# Fitting a helical minibinder to a PIN family toxin

A binder at this site had to cover hydrophobic side chains while accommodating the charged residues and exposed backbone around them. Burying a greasy surface is favorable, but burying a polar group without a partner is costly. The target was a putative PIN family toxin from a toxin-antitoxin system of Gammaproteobacteria.

Target sequence: MKMNKLPQIVIDTCVLISALLSRQGASFNLLKRLGTGEFEINLSVPLCFEYESIAKRIALEKQLQLTEKDIEELVEIMTKSANLWKIYFLTRPFLPDPNDELLLELAFHANCDFIVTHNLKDFRGVKDYFGIEVVTPKQFIQFLETQHQE

Starting minibinder, 69 residues: MSRRRRDEDEEARTFIEIAEKFLRRFEEALEEDDDDDDDDDDDFSPSAWIYFLMYLIARRLLRKFRRRQ

Predicted complex (target, then binder):
């Protein structure tokens, strides 16, 4: 399936964390493609705070050689690469986890085509109700490769 | 002199500084690959490759910013 416009996605925090922990996986490969013109990411202020909070905790827990300033700069450059949205919680939550609901609300408000996450089961029902695809980083990269076919 | 032009110059200088900082940190992390007798041949420091990732993104932002000029 060919899209006429750049895919609009949101990236779940777990994907960012996976990229921090391993360069061998699809999460790291996805982040390497930021700014290449193959897709656009969408962020909200609360999601950026979540990125920073969780990444700083994981960097400490896993003894990564990243300072808090390094992590702040990472989220800053991701934000500069993204469309930034002001988002409020939905009045009728669809998902049981507030952090997943935050991501869904962003994806819906920004008219995103994809939610990219490792936790597909946490977003059960989203495709049917909102028309937003829920995919892993590997699945999304495979989709991008189909967009390069003639 | 317009405030918009000065803000754009400052933003470009920031991207250059970020890109140079992370490329330097990546190169330093690679040079720290000393010859210890640790046989974990698949255990690259995750921070080294994160610095490379940040360098790539910052460089692309700089090119995108310059095209708008």
């Amino acid at each position: 399936m060919k899209m006429n416009k750049l895919p609009q996605i949101v990236i779940d925090t777990c994907v960012l964390i996976s990229a921090l922990l391993s360069r061998q996986g699809a999460s790291f490969n996805l982040l390497k493609r930021l700014g290449t013109g193959e897709f656009e990411i969408n962020l909200s202020v609360p999601l950026c705070f979540e990125y920073e909070s969780i990444a700083k905790r994981i960097a400490l827990e896993k003894q990564l050689q990243l300072t808090e300033k390094d992590i702040e700069e990472l989220v800053e450059i991701m934000t500069k690469s993204a469309n930034l949205w002001k988002i409020y919680f939905l009045t009728r939550p669809f998902l049981p986890d507030p952090n997943d609901e935050l991501l869904l609300e962003l994806a819906f408000h920004a008219n995103c085509d994809f939610i990219v996450t490792h936790n597909l089961k946490d977003f059960r029902g989203v495709k049917d109700y909102f028309g937003i695809e829920v995919v892993t980083p590997k699945q999304f990269i495979q989709f991008l490769e189909t967009q390069h076919q003639e | 002199m317009s405030r918009r032009r000065r803000d754009e110059d400052e933003e470009a200088r920031t991207f250059i500084e970020i890109a140079e900082k992370f490329l330097r940190r990546f190169e330093e992390a690679l040079e720290e690959d000393d010859d210890d007798d640790d046989d974990d041949d698949d255990d690259f420091s995750p921070s080294a490759w994160i610095y490379f990732l940040m360098y790539l993104i910052a460089r692309r932002l700089l090119r995108k910013f310059r095209r708008r000029q």

The binder's second helix lay across target Leu20, Phe28, Leu66, Leu74 and Ile77, while its first helix faced target Asp70, Glu73 and Lys80. Each mutant was made from the template, meaning the best design up to that point. All structures and binding outcomes here were computed, not measured.

## 1. Ile50Lys

Binder Ile50, in the second helix, nestled against target Leu20, Phe28 and Leu66. The Ile50Lys mutant was predicted to bind worse and was discarded. It could not be placed reliably on the target, so its contacts were unknown. A long, charged side chain probably suited this hydrophobic pocket poorly.

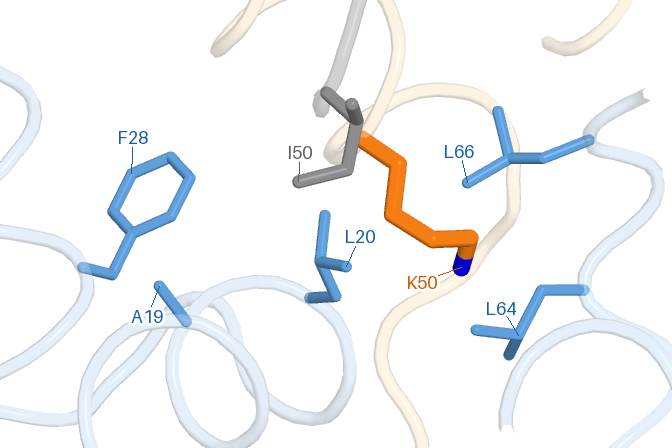
Ile50Lys, with the old side chain in gray, the new one in orange, and target residues including Leu20, Phe28 and Leu66 in blue. In every panel, a dashed line is a polar contact in that particular model; the description keeps to bonds found in a majority of the models.

## 2. Phe44Trp

Phe44Trp enlarged a binder loop residue that only grazed target Arg23. The outcome for predicted binding was essentially no change, and the template stayed. The indole rested against target Arg23, and binder Asp41 and Asp42 gained hydrogen bonds nearby, while binder Ser47 lost contact with target Gln65. Extra contacts from a loop may have been worth little.

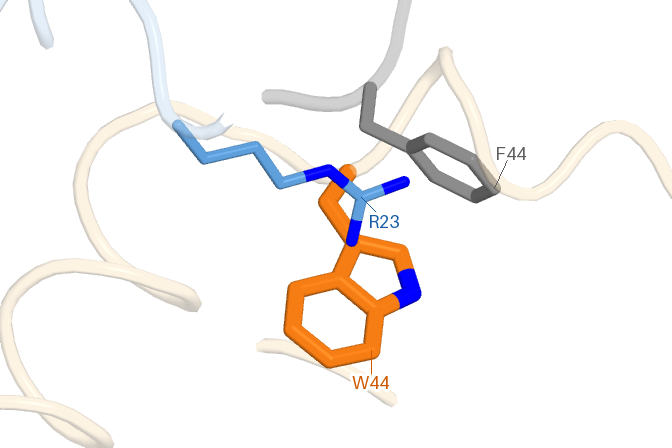
Phe44Trp beside target Arg23.

## 3. Ile50Phe

Ile50Phe put an aromatic ring where the binder's isoleucine met target Leu20, Phe28 and Leu66. Following this mutation, the modelled complex showed impaired binding, so isoleucine remained. No dependable binding orientation emerged. Since phenylalanine is also hydrophobic, the likely problem was its size or shape.

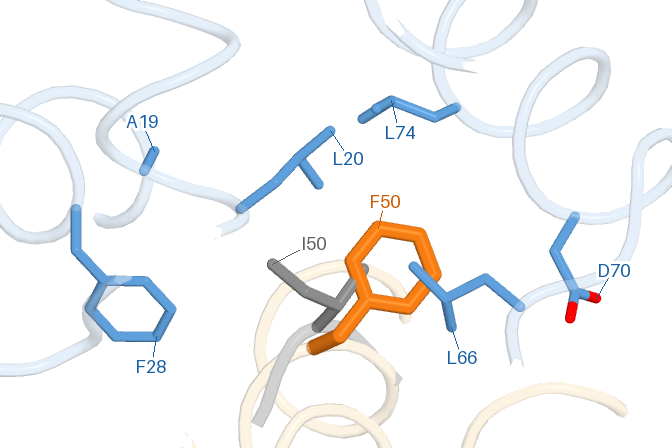
Ile50Phe among target Leu20, Phe28, Leu66 and Leu74.

## 4. Leu61Ala

Binder Leu61, late in the second helix, touched target Ile77, Lys80 and Ser81. The Leu61Ala mutant was predicted to bind about as well and was not kept. Alanine only brushed target Lys80 and Ser81, while binder Asp42 gained a salt bridge to target Arg23. Either leucine's bulk was dispensable or shifts elsewhere compensated.

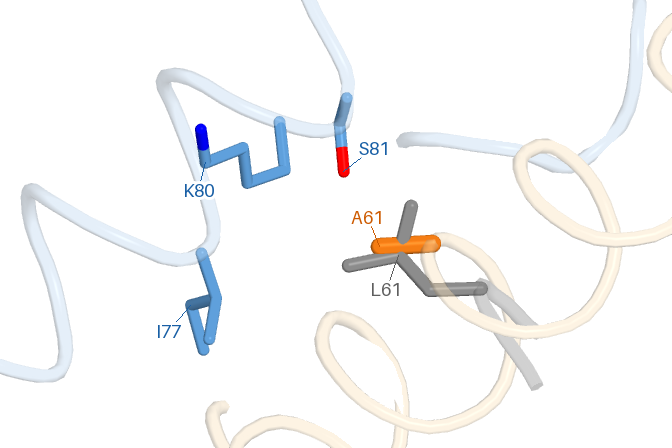
Leu61Ala opposite target Ile77, Lys80 and Ser81.

## 5. Ile57Met

Ile57Met replaced a branched residue of the binder's second helix that lay against target Leu34 and Ile77. Computed binding hardly changed, and isoleucine stayed. Methionine held on to target Leu34 but not Ile77. Small gains elsewhere, such as binder Pro46 reaching target Leu21, may have balanced the loss.

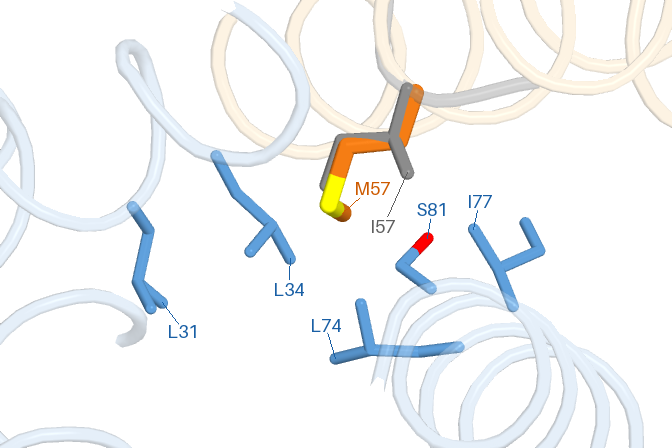
Ile57Met near target Leu31, Leu34, Leu74 and Ile77.

## 6. Phe44Tyr

Phe44Tyr added a hydroxyl to the binder loop residue that skimmed target Arg23. After this change, the complex showed much the same predicted binding, leaving the template in place. Tyrosine found no lasting contact with the target. Together with the tryptophan result, this suggested that the choice of ring mattered little here.

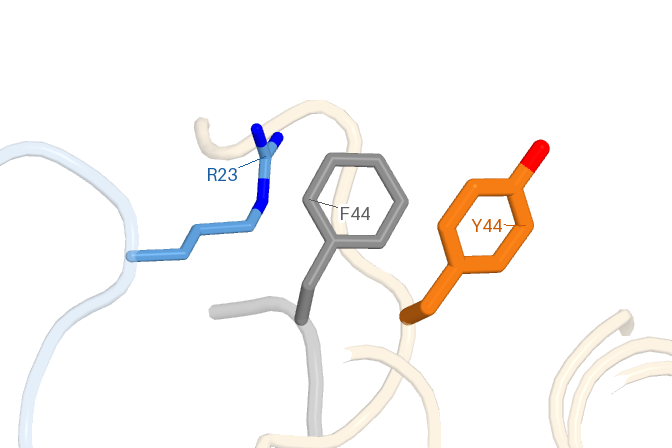
Phe44Tyr beside target Arg23.

## 7. Trp49His

Binder Trp49, early in the second helix, leaned on target Arg23 and Phe28. The Trp49His mutant was predicted to bind better and became the template. Histidine preserved that packing and added hydrogen bonds to the backbone of target Ala19 and Leu20. Its compact ring, whose nitrogens can donate or accept hydrogen bonds, probably satisfied polar groups that the bulkier indole had not engaged.

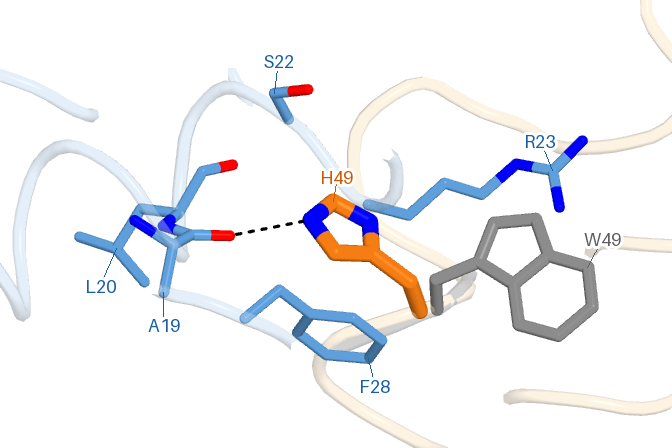
Trp49His with target Ala19, Leu20, Arg23 and Phe28.

## 8. Ser47Leu

Ser47Leu altered a residue near the start of the binder's second helix, where serine touched target Gln65 and Leu66 and hydrogen-bonded to the Gln65 backbone. The result was a decline in predicted binding, and serine was retained. The mutant's position on the target was uncertain. Leucine lacks the hydroxyl and may also have been too large for so close an approach.

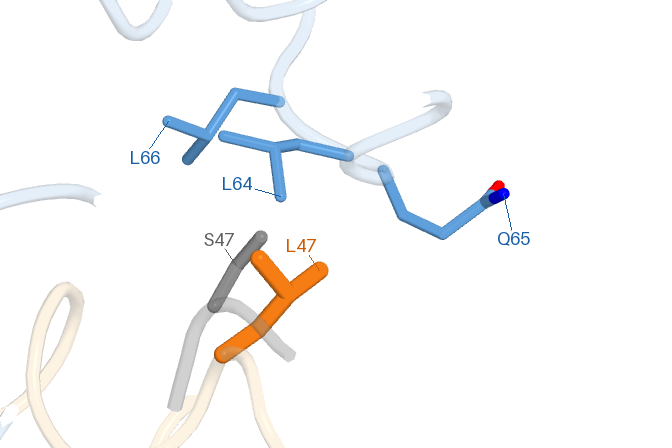
Ser47Leu alongside target Leu64, Gln65 and Leu66.

## 9. Arg60Asn

In the second helix, binder Arg60 hydrogen-bonded to the backbone of target Lys32 and Leu34 and touched Gly35. Following Arg60Asn, the modelled complex showed improved binding, and the mutation joined His49 in the template.

Asparagine kept those contacts and also touched target Thr36. Binder Leu56 settled against target Lys32, although binder Ser47 and Tyr51 lost their hydrogen bonds to the backbone of target Gln65. A short, neutral amide plausibly did arginine's job with less flexibility to give up and no positive charge beside the target's lysine.

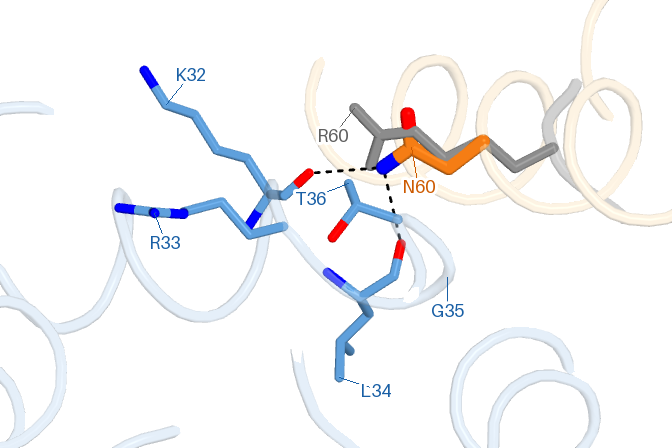
Arg60Asn against target Lys32, Leu34, Gly35 and Thr36.

## 10. Arg67Gln

Binder Arg67, at the far end of the second helix, made only glancing contact with target Thr36. The Arg67Gln mutant was expected to bind about the same and was not adopted. Glutamine had no persistent partner on the target, consistent with a peripheral position that contributed little.

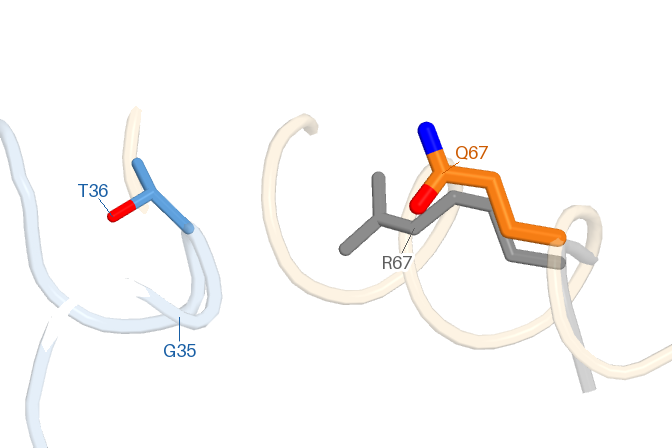
Arg67Gln near target Gly35 and Thr36.

## 11. Phe15Tyr

Phe15Tyr modified a ring in the binder's first helix that rested on target Lys80. The outcome for predicted binding was an improvement, and Tyr15 entered the template. Yet tyrosine made only marginal contact with that lysine in this model, so the contacts did not explain the gain.

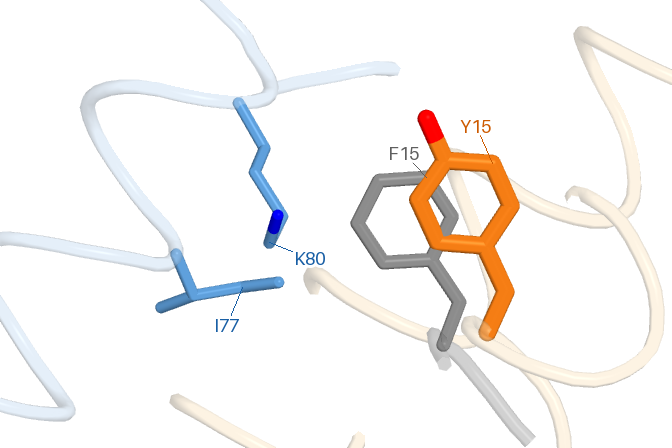
Phe15Tyr facing target Ile77 and Lys80.

## 12. Lys21Gly

Binder Lys21, in the first helix, formed a salt bridge with target Glu73. With Lys21Gly, the complex showed weaker computed binding, and lysine stayed. Glycine made no stable contact, and binder Ile18 also lost its packing against target Ile77 and Lys80. A new salt bridge from binder Asp43 to target Arg23 evidently did not compensate. Besides removing the charge, glycine may have loosened the helix.

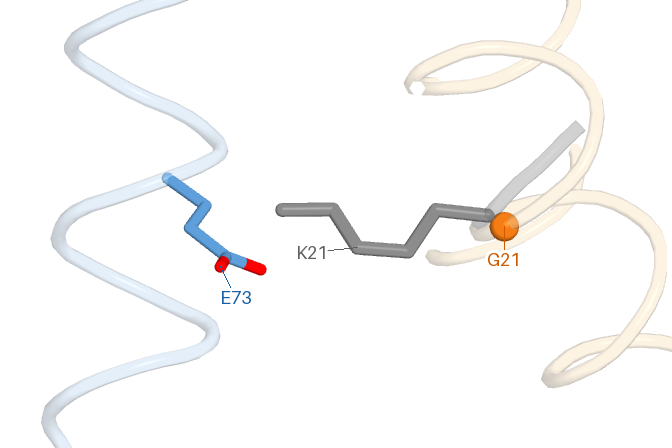
Lys21Gly opposite target Glu73.

## 13. Ile18Met

Binder Ile18 sat in the first helix against target Ile77 and Lys80. The Ile18Met mutant was predicted to bind more tightly and was carried forward. Methionine kept those neighbors and extended to target Glu76. Its longer, unbranched chain probably followed the target helix more closely, including the aliphatic stems of its charged residues.

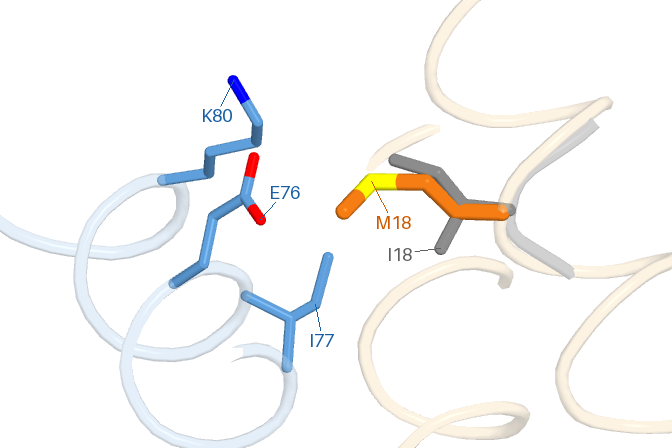
Ile18Met with target Glu76, Ile77 and Lys80.

## 14. Tyr15Leu

Tyr15Leu removed the ring of binder Tyr15, which in the current template lay against target Lys80. Predicted binding was effectively unchanged, so tyrosine remained. Leucine lightly touched target Ile77 and Lys80, and binder Ala58 took over from binder Leu61 in contacting that isoleucine. Neither the ring nor its hydroxyl seemed essential in this background.

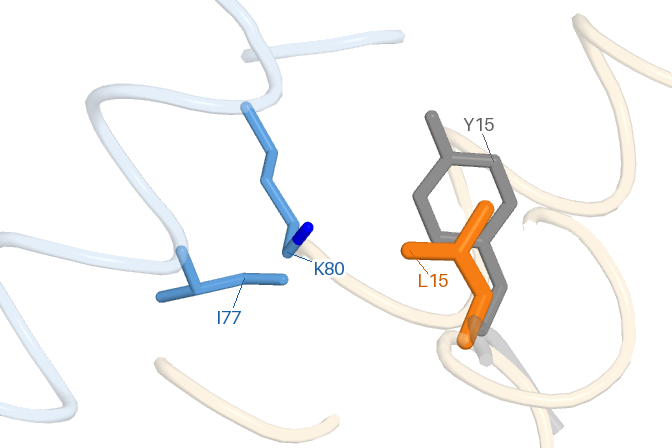
Tyr15Leu facing target Ile77 and Lys80.

## 15. Leu61Gln

Binder Leu61 now contacted target Gly35, Ile77, Lys80 and Ser81. Following Leu61Gln, the modelled complex showed poorer binding, and the mutant was dropped. Glutamine hydrogen-bonded to target Ser81 but gave up the other neighbors, and binder Arg67 lost a hydrogen bond to the backbone of target Thr36. Because alanine had been tolerated in an earlier template, lost packing alone was an unlikely explanation. Placing a polar amide beside a hydrophobic patch may have cost more than its hydrogen bond returned.

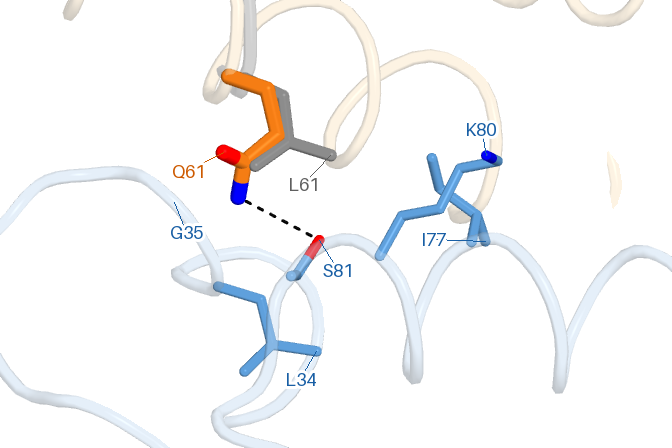
Leu61Gln among target Gly35, Ile77, Lys80 and Ser81.

## 16. Ile50Thr

Binder Ile50 was at this point seated against target Leu20 and Leu66. The Ile50Thr mutant was predicted to bind about equally well, and the template stood. Threonine preserved those contacts, though binder Met54 lost touch with target Ile77. Threonine is beta-branched like isoleucine, so set against lysine and phenylalanine, it suggested that compact shape mattered more than strict hydrophobicity.

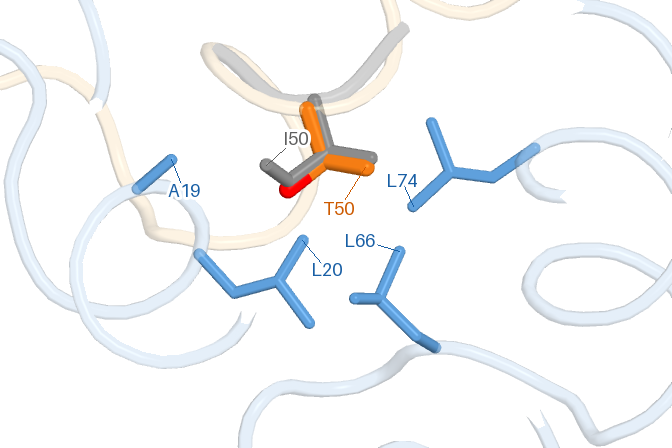
Ile50Thr with target Ala19, Leu20, Leu66 and Leu74.

## 17. Arg25Lys

Arg25Lys swapped basic residues in the binder's first helix, where arginine formed salt bridges with target Asp70 and Glu73. There was no appreciable change in computed binding, and arginine was kept. Lysine made the same bridges, suggesting that either positive group could serve this acidic patch.

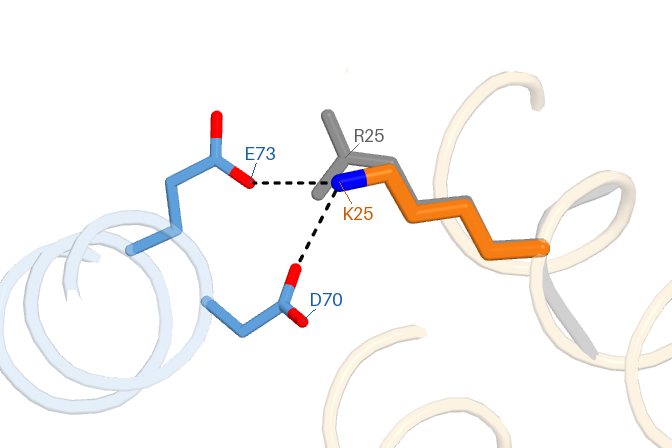
Arg25Lys opposite target Asp70 and Glu73.

## The final design and what the target wants

The best design combined Trp49His, Arg60Asn, Phe15Tyr and Ile18Met. It was predicted to bind far better than the starting design, and its interface was modelled with confidence.

Final sequence: MSRRRRDEDEEARTYIEMAEKFLRRFEEALEEDDDDDDDDDDDFSPSAHIYFLMYLIARNLLRKFRRRQ

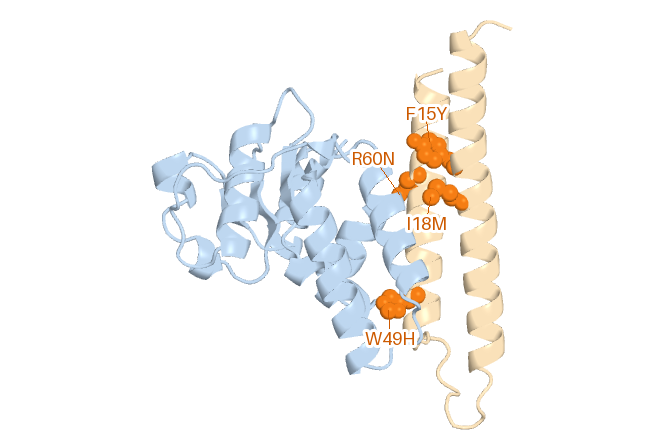
The whole final complex, with the target in pale blue, the binder in pale orange, and the side chains that differ from the start as orange spheres.

The predictions favored a hydrophobic face on the binder's second helix, with Ile50, Leu53, Met54, Ile57 and Leu61 covering the target's leucines, Phe28 and Ile77. Binder position 50 did best with a compact, branched side chain, and position 61 with a nonpolar one. Where the target exposed its backbone, the models preferred modestly sized polar residues: binder His49 at target Ala19 and Leu20, binder Asn60 at target Lys32 and Leu34, and binder Ser47 at the target loop around Gln65.

On the binder's first helix, the predictions favored methionine at position 18, tyrosine or leucine at 15, and positive charges at 21 and 25 facing the acidic patch of target Asp70 and Glu73. Binder positions 44 and 67 were indifferent to the substitutions tried.

The models argued against lysine or phenylalanine at binder position 50, leucine at 47, glycine at 21 and glutamine at 61. An added hydrogen bond accompanied better predicted binding when the existing packing survived, as with His49, but not when it replaced that packing, as with Gln61.